The binder covers a surface made of a target helix and the strand and chain ends beside it, where hydrophobic side chains lie among charged ones. The target is a DUF1876 family protein from Nocardioidaceae, and the design is a helical minibinder of 65 residues.

Target sequence: MSVTSVNSRHARLDVQLDGIRISRSPSDAARRDTEPVELVAWDDVTGASVERTAKGRAVVRIGVRGVQAPADHRDDRYAVKAGSDQTDDADVVAALVNDEVATRNRWRDLAGRDPSSADDVPAGI

Starting binder: MRRLTEREVIRIFATYGLFSGILYAKEEGYDLASPEQRELFERLAAESPNPEVILAFYRETFGLN

All structures here are predicted, and the binding outcomes are computed from them, not measured. Each round makes replacements in the reference, the best binder so far, and they carry forward only if the predicted effect is positive.

## Round 1

Problem: Binder Phe57 sits in helix 4. What does Phe57Leu do?

Solution: The predicted effect is strongly negative. The phenylalanine ring rests on target Thr4 and Leu96, whereas the leucine variant cannot be placed reliably on the target. Leucine is also hydrophobic, so the ring's size or flat shape probably matters.

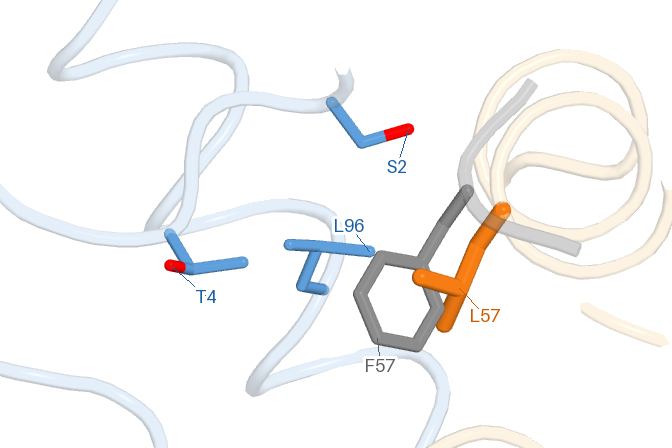
Phe57Leu is shown near target Ser2, Thr4 and Leu96, with the old side chain gray, the new one orange and target residues blue. Each close-up shows one of several predicted models, with close polar atoms joined by dashes; the discussion ignores those that don't recur across predictions.

## Round 2

Problem: How does the binder fare with Arg7Ala in helix 1 and Glu47Lys in helix 3?

Solution: The pair has a neutral predicted effect. Position 7 has no lasting target contact either way. Binder Glu47 forms a salt bridge with target Arg106; lysine makes a backbone hydrogen bond there instead, and the pose shifts. The bridge appears dispensable.

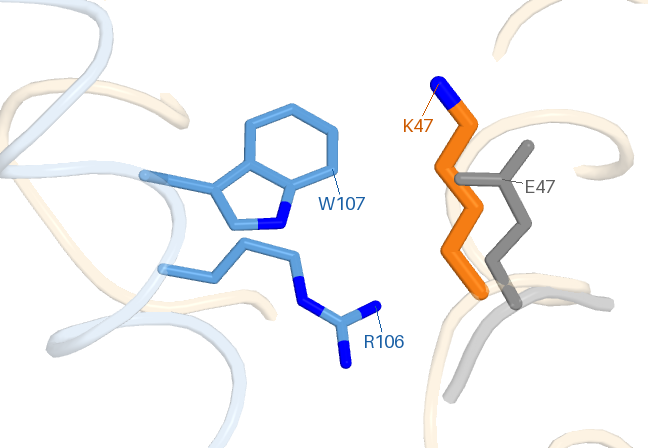
Glu47Lys is shown beside target Arg106 and Trp107.

## Round 3

Problem: What follows from Leu18Asn in helix 2 together with Ser48Thr in a loop?

Solution: The predicted effect is negative. Binder Asn18 keeps the backbone hydrogen bonds to target Glu100 and Thr103, and both new residues hydrogen-bond to target Asp99. However, packing on target Gln16, Ala95 and Asp99 is lost elsewhere in the binder. The added polar bonds may not repay that loss, though neither replacement is tested alone.

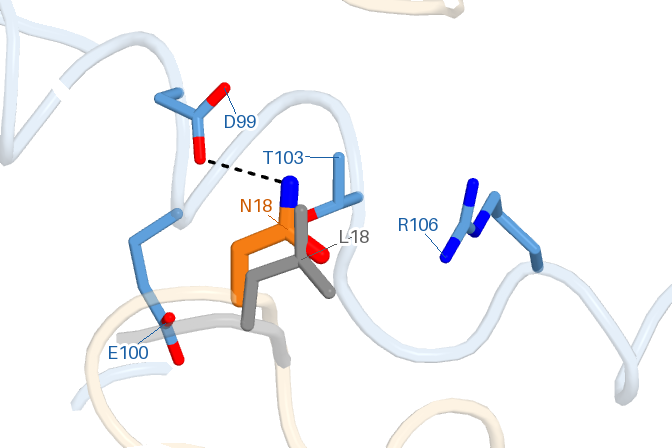
Leu18Asn appears with target Asp99, Glu100 and Thr103.

## Round 4

Problem: Ile10Met in helix 1 accompanies Phe57Met. What happens?

Solution: Together they have a strongly negative predicted effect, and no dependable binding arrangement emerges. Binder Ile10 has no stable target contact, so suspicion falls on losing the ring against target Thr4 and Leu96, as in round 1. Flexible methionine may fill that space poorly.

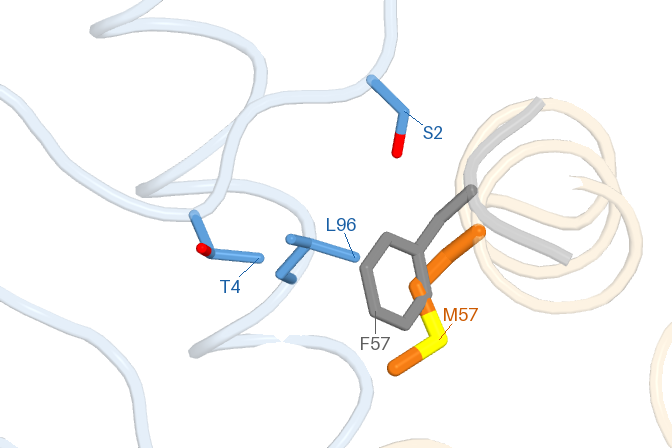
Phe57Met is drawn with target Ser2, Thr4 and Leu96.

## Round 5

Problem: Ser20Ala removes a hydroxyl early in helix 2. What is the result?

Solution: The predicted effect is positive, and this variant becomes the reference. Serine touches target Leu17 and hydrogen-bonds to target Glu100 through both side chain and backbone; alanine keeps only the backbone bond. At target Asp99, binder Ser48 trades packing for a hydrogen bond and binder Asn50 loses its packing. Alanine's preference for helices may steady the backbone facing the glutamate enough to outweigh the lost contacts.

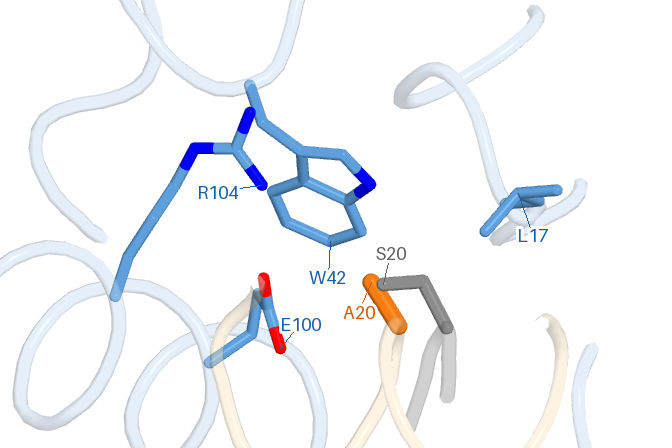
Ser20Ala is shown among target Leu17, Trp42, Glu100 and Arg104.

## Round 6

Problem: What comes of combining Glu27Phe in helix 2 with Phe57Ser?

Solution: The predicted effect is sharply negative, leaving the binder's placement uncertain. Binder Glu27 only grazes target Leu17, while Phe57 covers target Thr4 and Leu96. Small, polar serine is the likelier cause, given the other results at position 57.

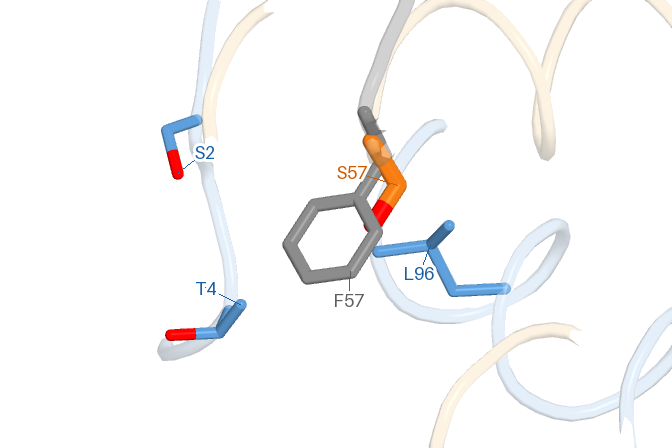
Phe57Ser is laid onto the earlier design's pose near target Ser2, Thr4 and Leu96.

## Round 7

Problem: Leu23Tyr puts an aromatic ring on helix 2. How does it compare?

Solution: Its predicted effect is negative. Tyrosine lies against target Gln16 and Leu17, as leucine does. Some packing is gained elsewhere, but binder Ala14 leaves target Trp107 and binder Ser48 loses its hydrogen bond to target Asp99. The extra bulk may alter how the binder sits.

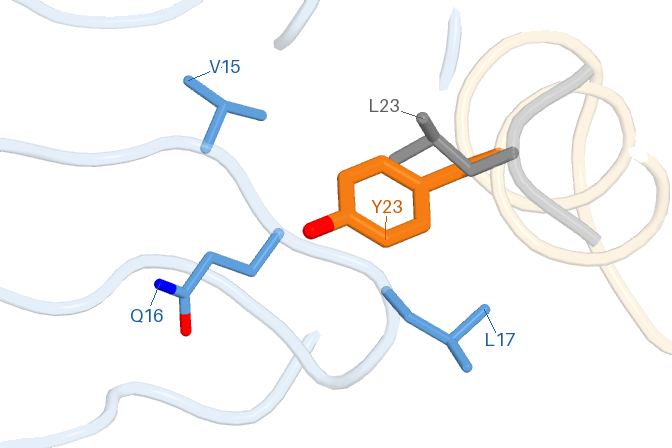
Leu23Tyr appears beside target Val15, Gln16 and Leu17.

## Round 8

Problem: What do Arg7Tyr, Leu18Pro, Phe19Arg and Leu44His do together?

Solution: A strongly negative predicted effect follows, with no credible pose. In the reference, positions 7 and 44 have no persistent target contact, but Phe19 nestles among target Val15, Trp42 and Leu96. Arginine would bury a charge there, and proline at 18 lacks the amide hydrogen to donate to target Glu100. Either could explain the result.

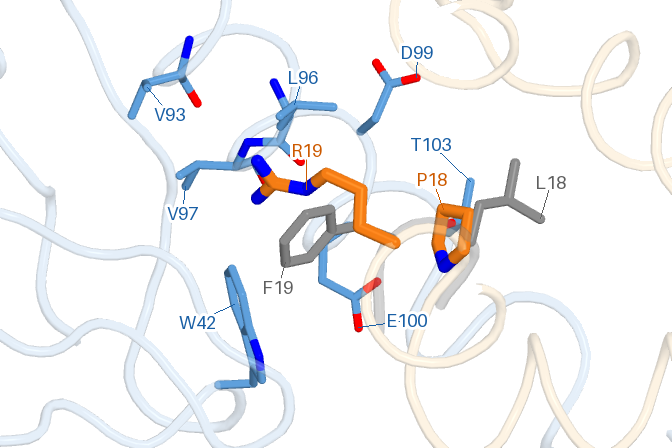
Phe19Arg and Leu18Pro are laid onto the earlier design's pose near target Trp42, Leu96, Glu100 and Thr103.

## Round 9

Problem: Arg7Glu reverses one charge and Glu47Gln removes another. What is the outcome?

Solution: The predicted effect is negligible. Position 7 still makes no regular contact, and glutamine merely brushes target Arg106, giving up the salt bridge and packing. As in round 2, this charge pair seems to contribute little.

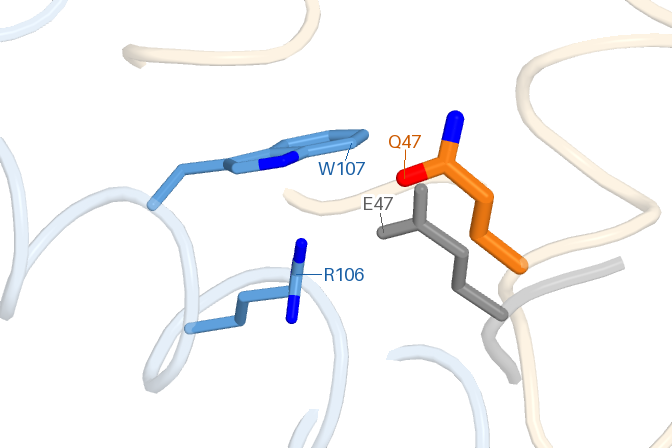
Glu47Gln is drawn with target Arg106 and Trp107.

## Round 10

Problem: How does Ala20Gly fare alongside Glu60Arg in helix 4?

Solution: The predicted effect comes out negative. Glycine retains the backbone bond to target Glu100. Arginine still lies against target Met1 and Ser2 but lacks glutamate's hydrogen bond to the latter's backbone. That loss, or glycine loosening helix 2, could be responsible.

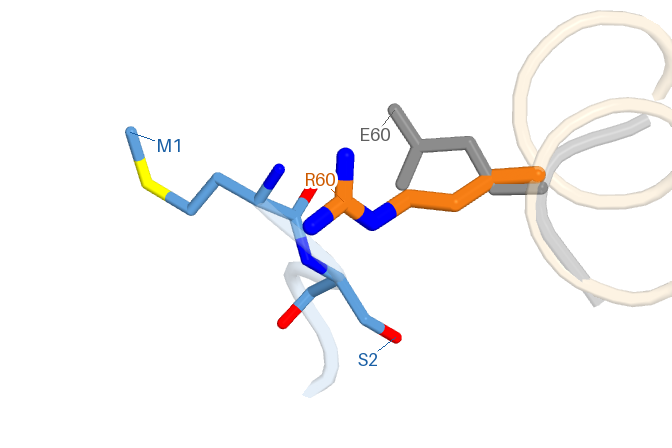
Glu60Arg is shown beside target Met1 and Ser2.

## Round 11

Problem: What results from Thr15Ser, Phe19Met, Glu27Ala and Glu47Arg?

Solution: Their combined predicted effect is negative. Methionine keeps much of the ring's packing but misses target Thr4 and Gln16. Binder Arg47 makes a backbone hydrogen bond with target Arg106 while bringing like charges close. Positions 15 and 27 change only glancing contacts. Poorer filling and repulsion are both plausible causes.

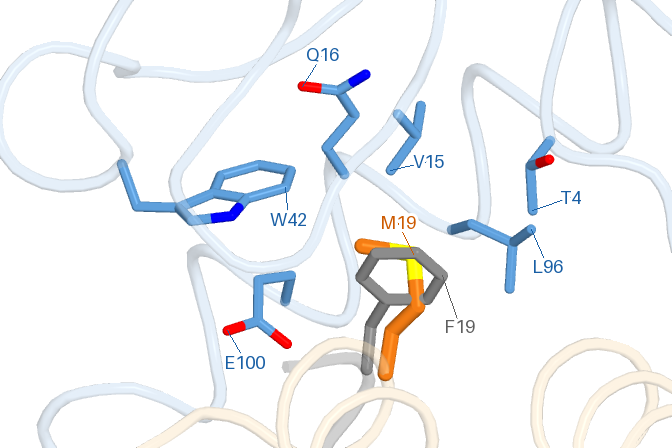
Phe19Met appears among target Thr4, Val15, Gln16, Trp42, Leu96 and Glu100.

## Round 12

Problem: Ala14Arg in helix 1 comes with Arg38Leu. What happens?

Solution: The pair has a positive predicted effect and enters the reference. Arginine contacts target Trp107, as alanine does, and position 38 has no consistent target contact. Binder Ser48, Asn50 and Ile54 gain packing against target Asp99, although the serine loses its hydrogen bond. A closer fit there may help, but neither replacement can take sole credit.

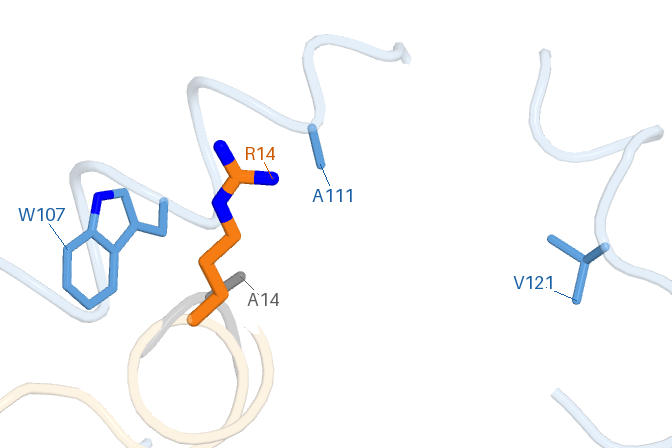
Ala14Arg is shown with target Trp107, Ala111 and Val121.

## Round 13

Problem: What does Ile54Phe do in helix 4?

Solution: The predicted effect is large and negative. Phenylalanine keeps isoleucine's contact with target Asp99 and also reaches target Leu96. Among other shifts, binder Phe19 parts from target Trp42 and binder Leu18 loses its backbone bond to target Thr103. The larger ring seems to push helix 2 out of its seat.

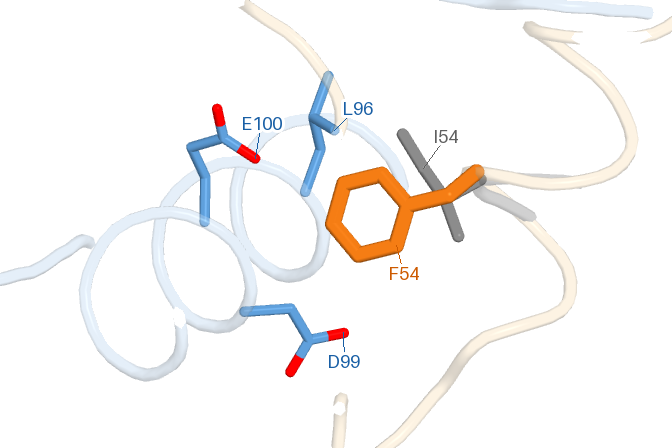
Ile54Phe is shown near target Leu96, Asp99 and Glu100, with the old binder laid onto the new pose.

## Round 14

Problem: How do Ile10Leu, Phe13Tyr and Thr15Arg in helix 1 perform with Arg59Lys in helix 4?

Solution: The predicted effect is positive, and all four carry forward. Positions 10 and 59 have no firm target contact, position 13 still skims target Trp107, and the new arginine just reaches target Arg104 and Asp119. Binder Val53 gains target Val92, while binder Phe19 loses target Gln16. These small differences do not clearly explain the gain.

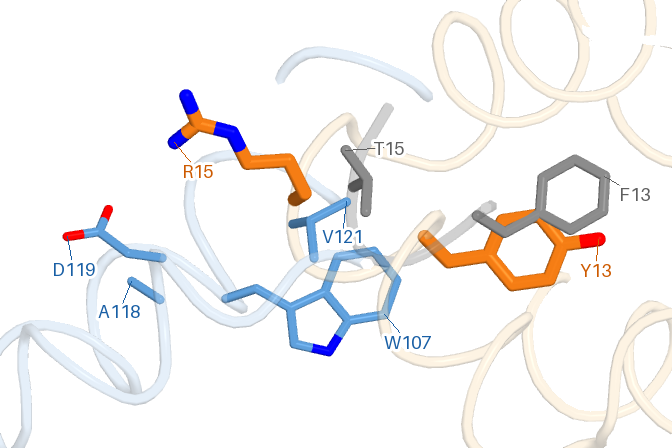
Thr15Arg and Phe13Tyr appear with target Trp107, Ala118, Asp119 and Val121.

## Round 15

Problem: What follows from Ser48Lys paired with Thr61Val in helix 4?

Solution: The predicted effect is strongly negative, and no trustworthy complex is found. Binder Ser48 sits against target Asp99, whereas Thr61 hardly meets target Ser2. Lysine may be too long for the loop's position despite its complementary charge, though the valine could contribute.

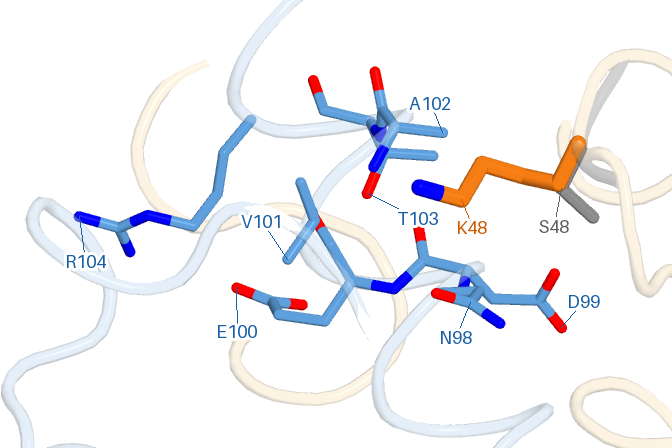
Ser48Lys is laid onto the earlier design's pose near target Asp99, Ala102 and Thr103.

## Round 16

Problem: Glu47Asp shortens an acidic side chain. How does it compare?

Solution: The predicted effect is neutral, so glutamate stays. The salt bridge to target Arg106 dwindles to a faint touch, and binder Leu44 takes over from Arg14 against target Trp107. Again the bridge looks optional.

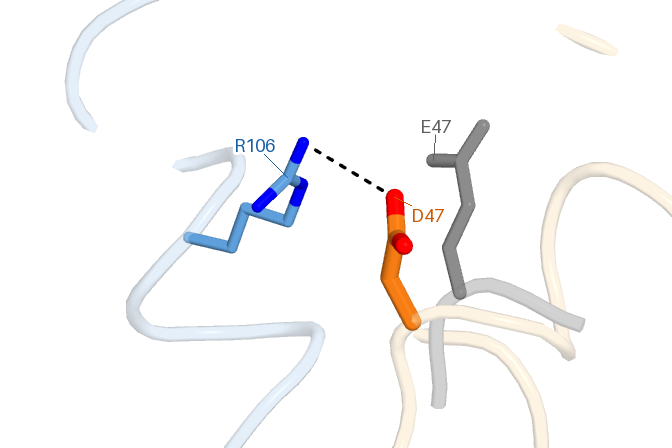
Glu47Asp is drawn beside target Arg106.

## Round 17

Problem: Arg14Ala and Arg15Thr restore two starting residues. What is the result?

Solution: The reversal is neutral in predicted effect, and the reference keeps both arginines. Contact with target Trp107 fades, and the light touches on target Arg104 and Asp119 lapse. The gains in rounds 12 and 14 may therefore owe more to the accompanying replacements.

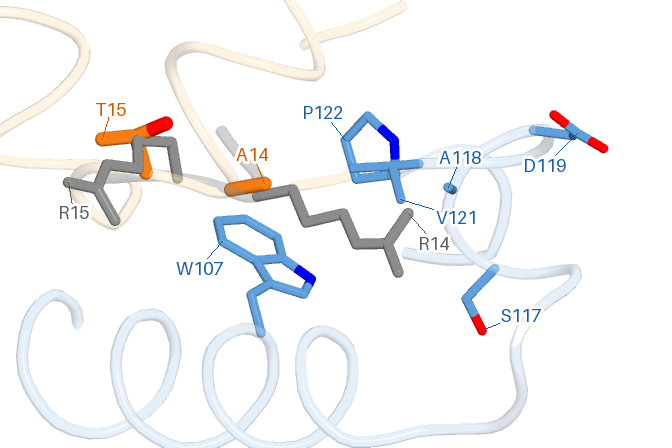
Arg14Ala and Arg15Thr appear near target Trp107, Asp119 and Val121.

## What this target wants

The best design comes from round 14 and is predicted to be far better than the start, with a confidently modelled interface. It carries Ile10Leu, Phe13Tyr, Ala14Arg, Thr15Arg, Ser20Ala, Arg38Leu and Arg59Lys.

Final binder: MRRLTEREVLRIYRRYGLFAGILYAKEEGYDLASPEQLELFERLAAESPNPEVILAFYKETFGLN

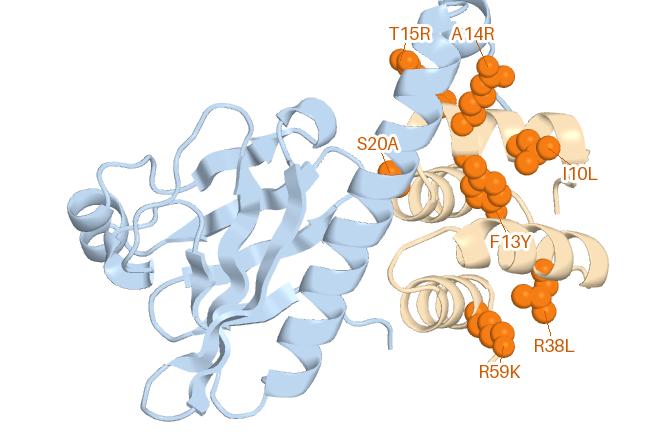
The final complex shows the target in pale blue and the binder in pale orange, with side chains that differ from the start as orange spheres.

The predictions favor two aromatic anchors on the binder: Phe57 against target Thr4 and Leu96, and Phe19 among target Val15, Trp42 and Leu96, although only position 57 is tested alone. The backbone of binder residues 18 to 20 hydrogen-bonds to target Glu100, with alanine preferred at 20 and leucine retained at 18. Binder Ser48, Pro49, Asn50 and Ile54 fit around target Asp99, while binder Val53 covers the adjoining hydrophobic part of that helix.

They disfavor aromatic bulk in place of binder Leu23 or Ile54. Combined replacements also caution against proline at 18, a charge at 19, glycine at 20 and anything larger than serine at 48. Binder positions 7 and 47 tolerate several side chains, and the arginines at 14 and 15 seem optional. Overall, predicted binding appears to depend more on a close fit around the target helix than on charge pairs at the edge.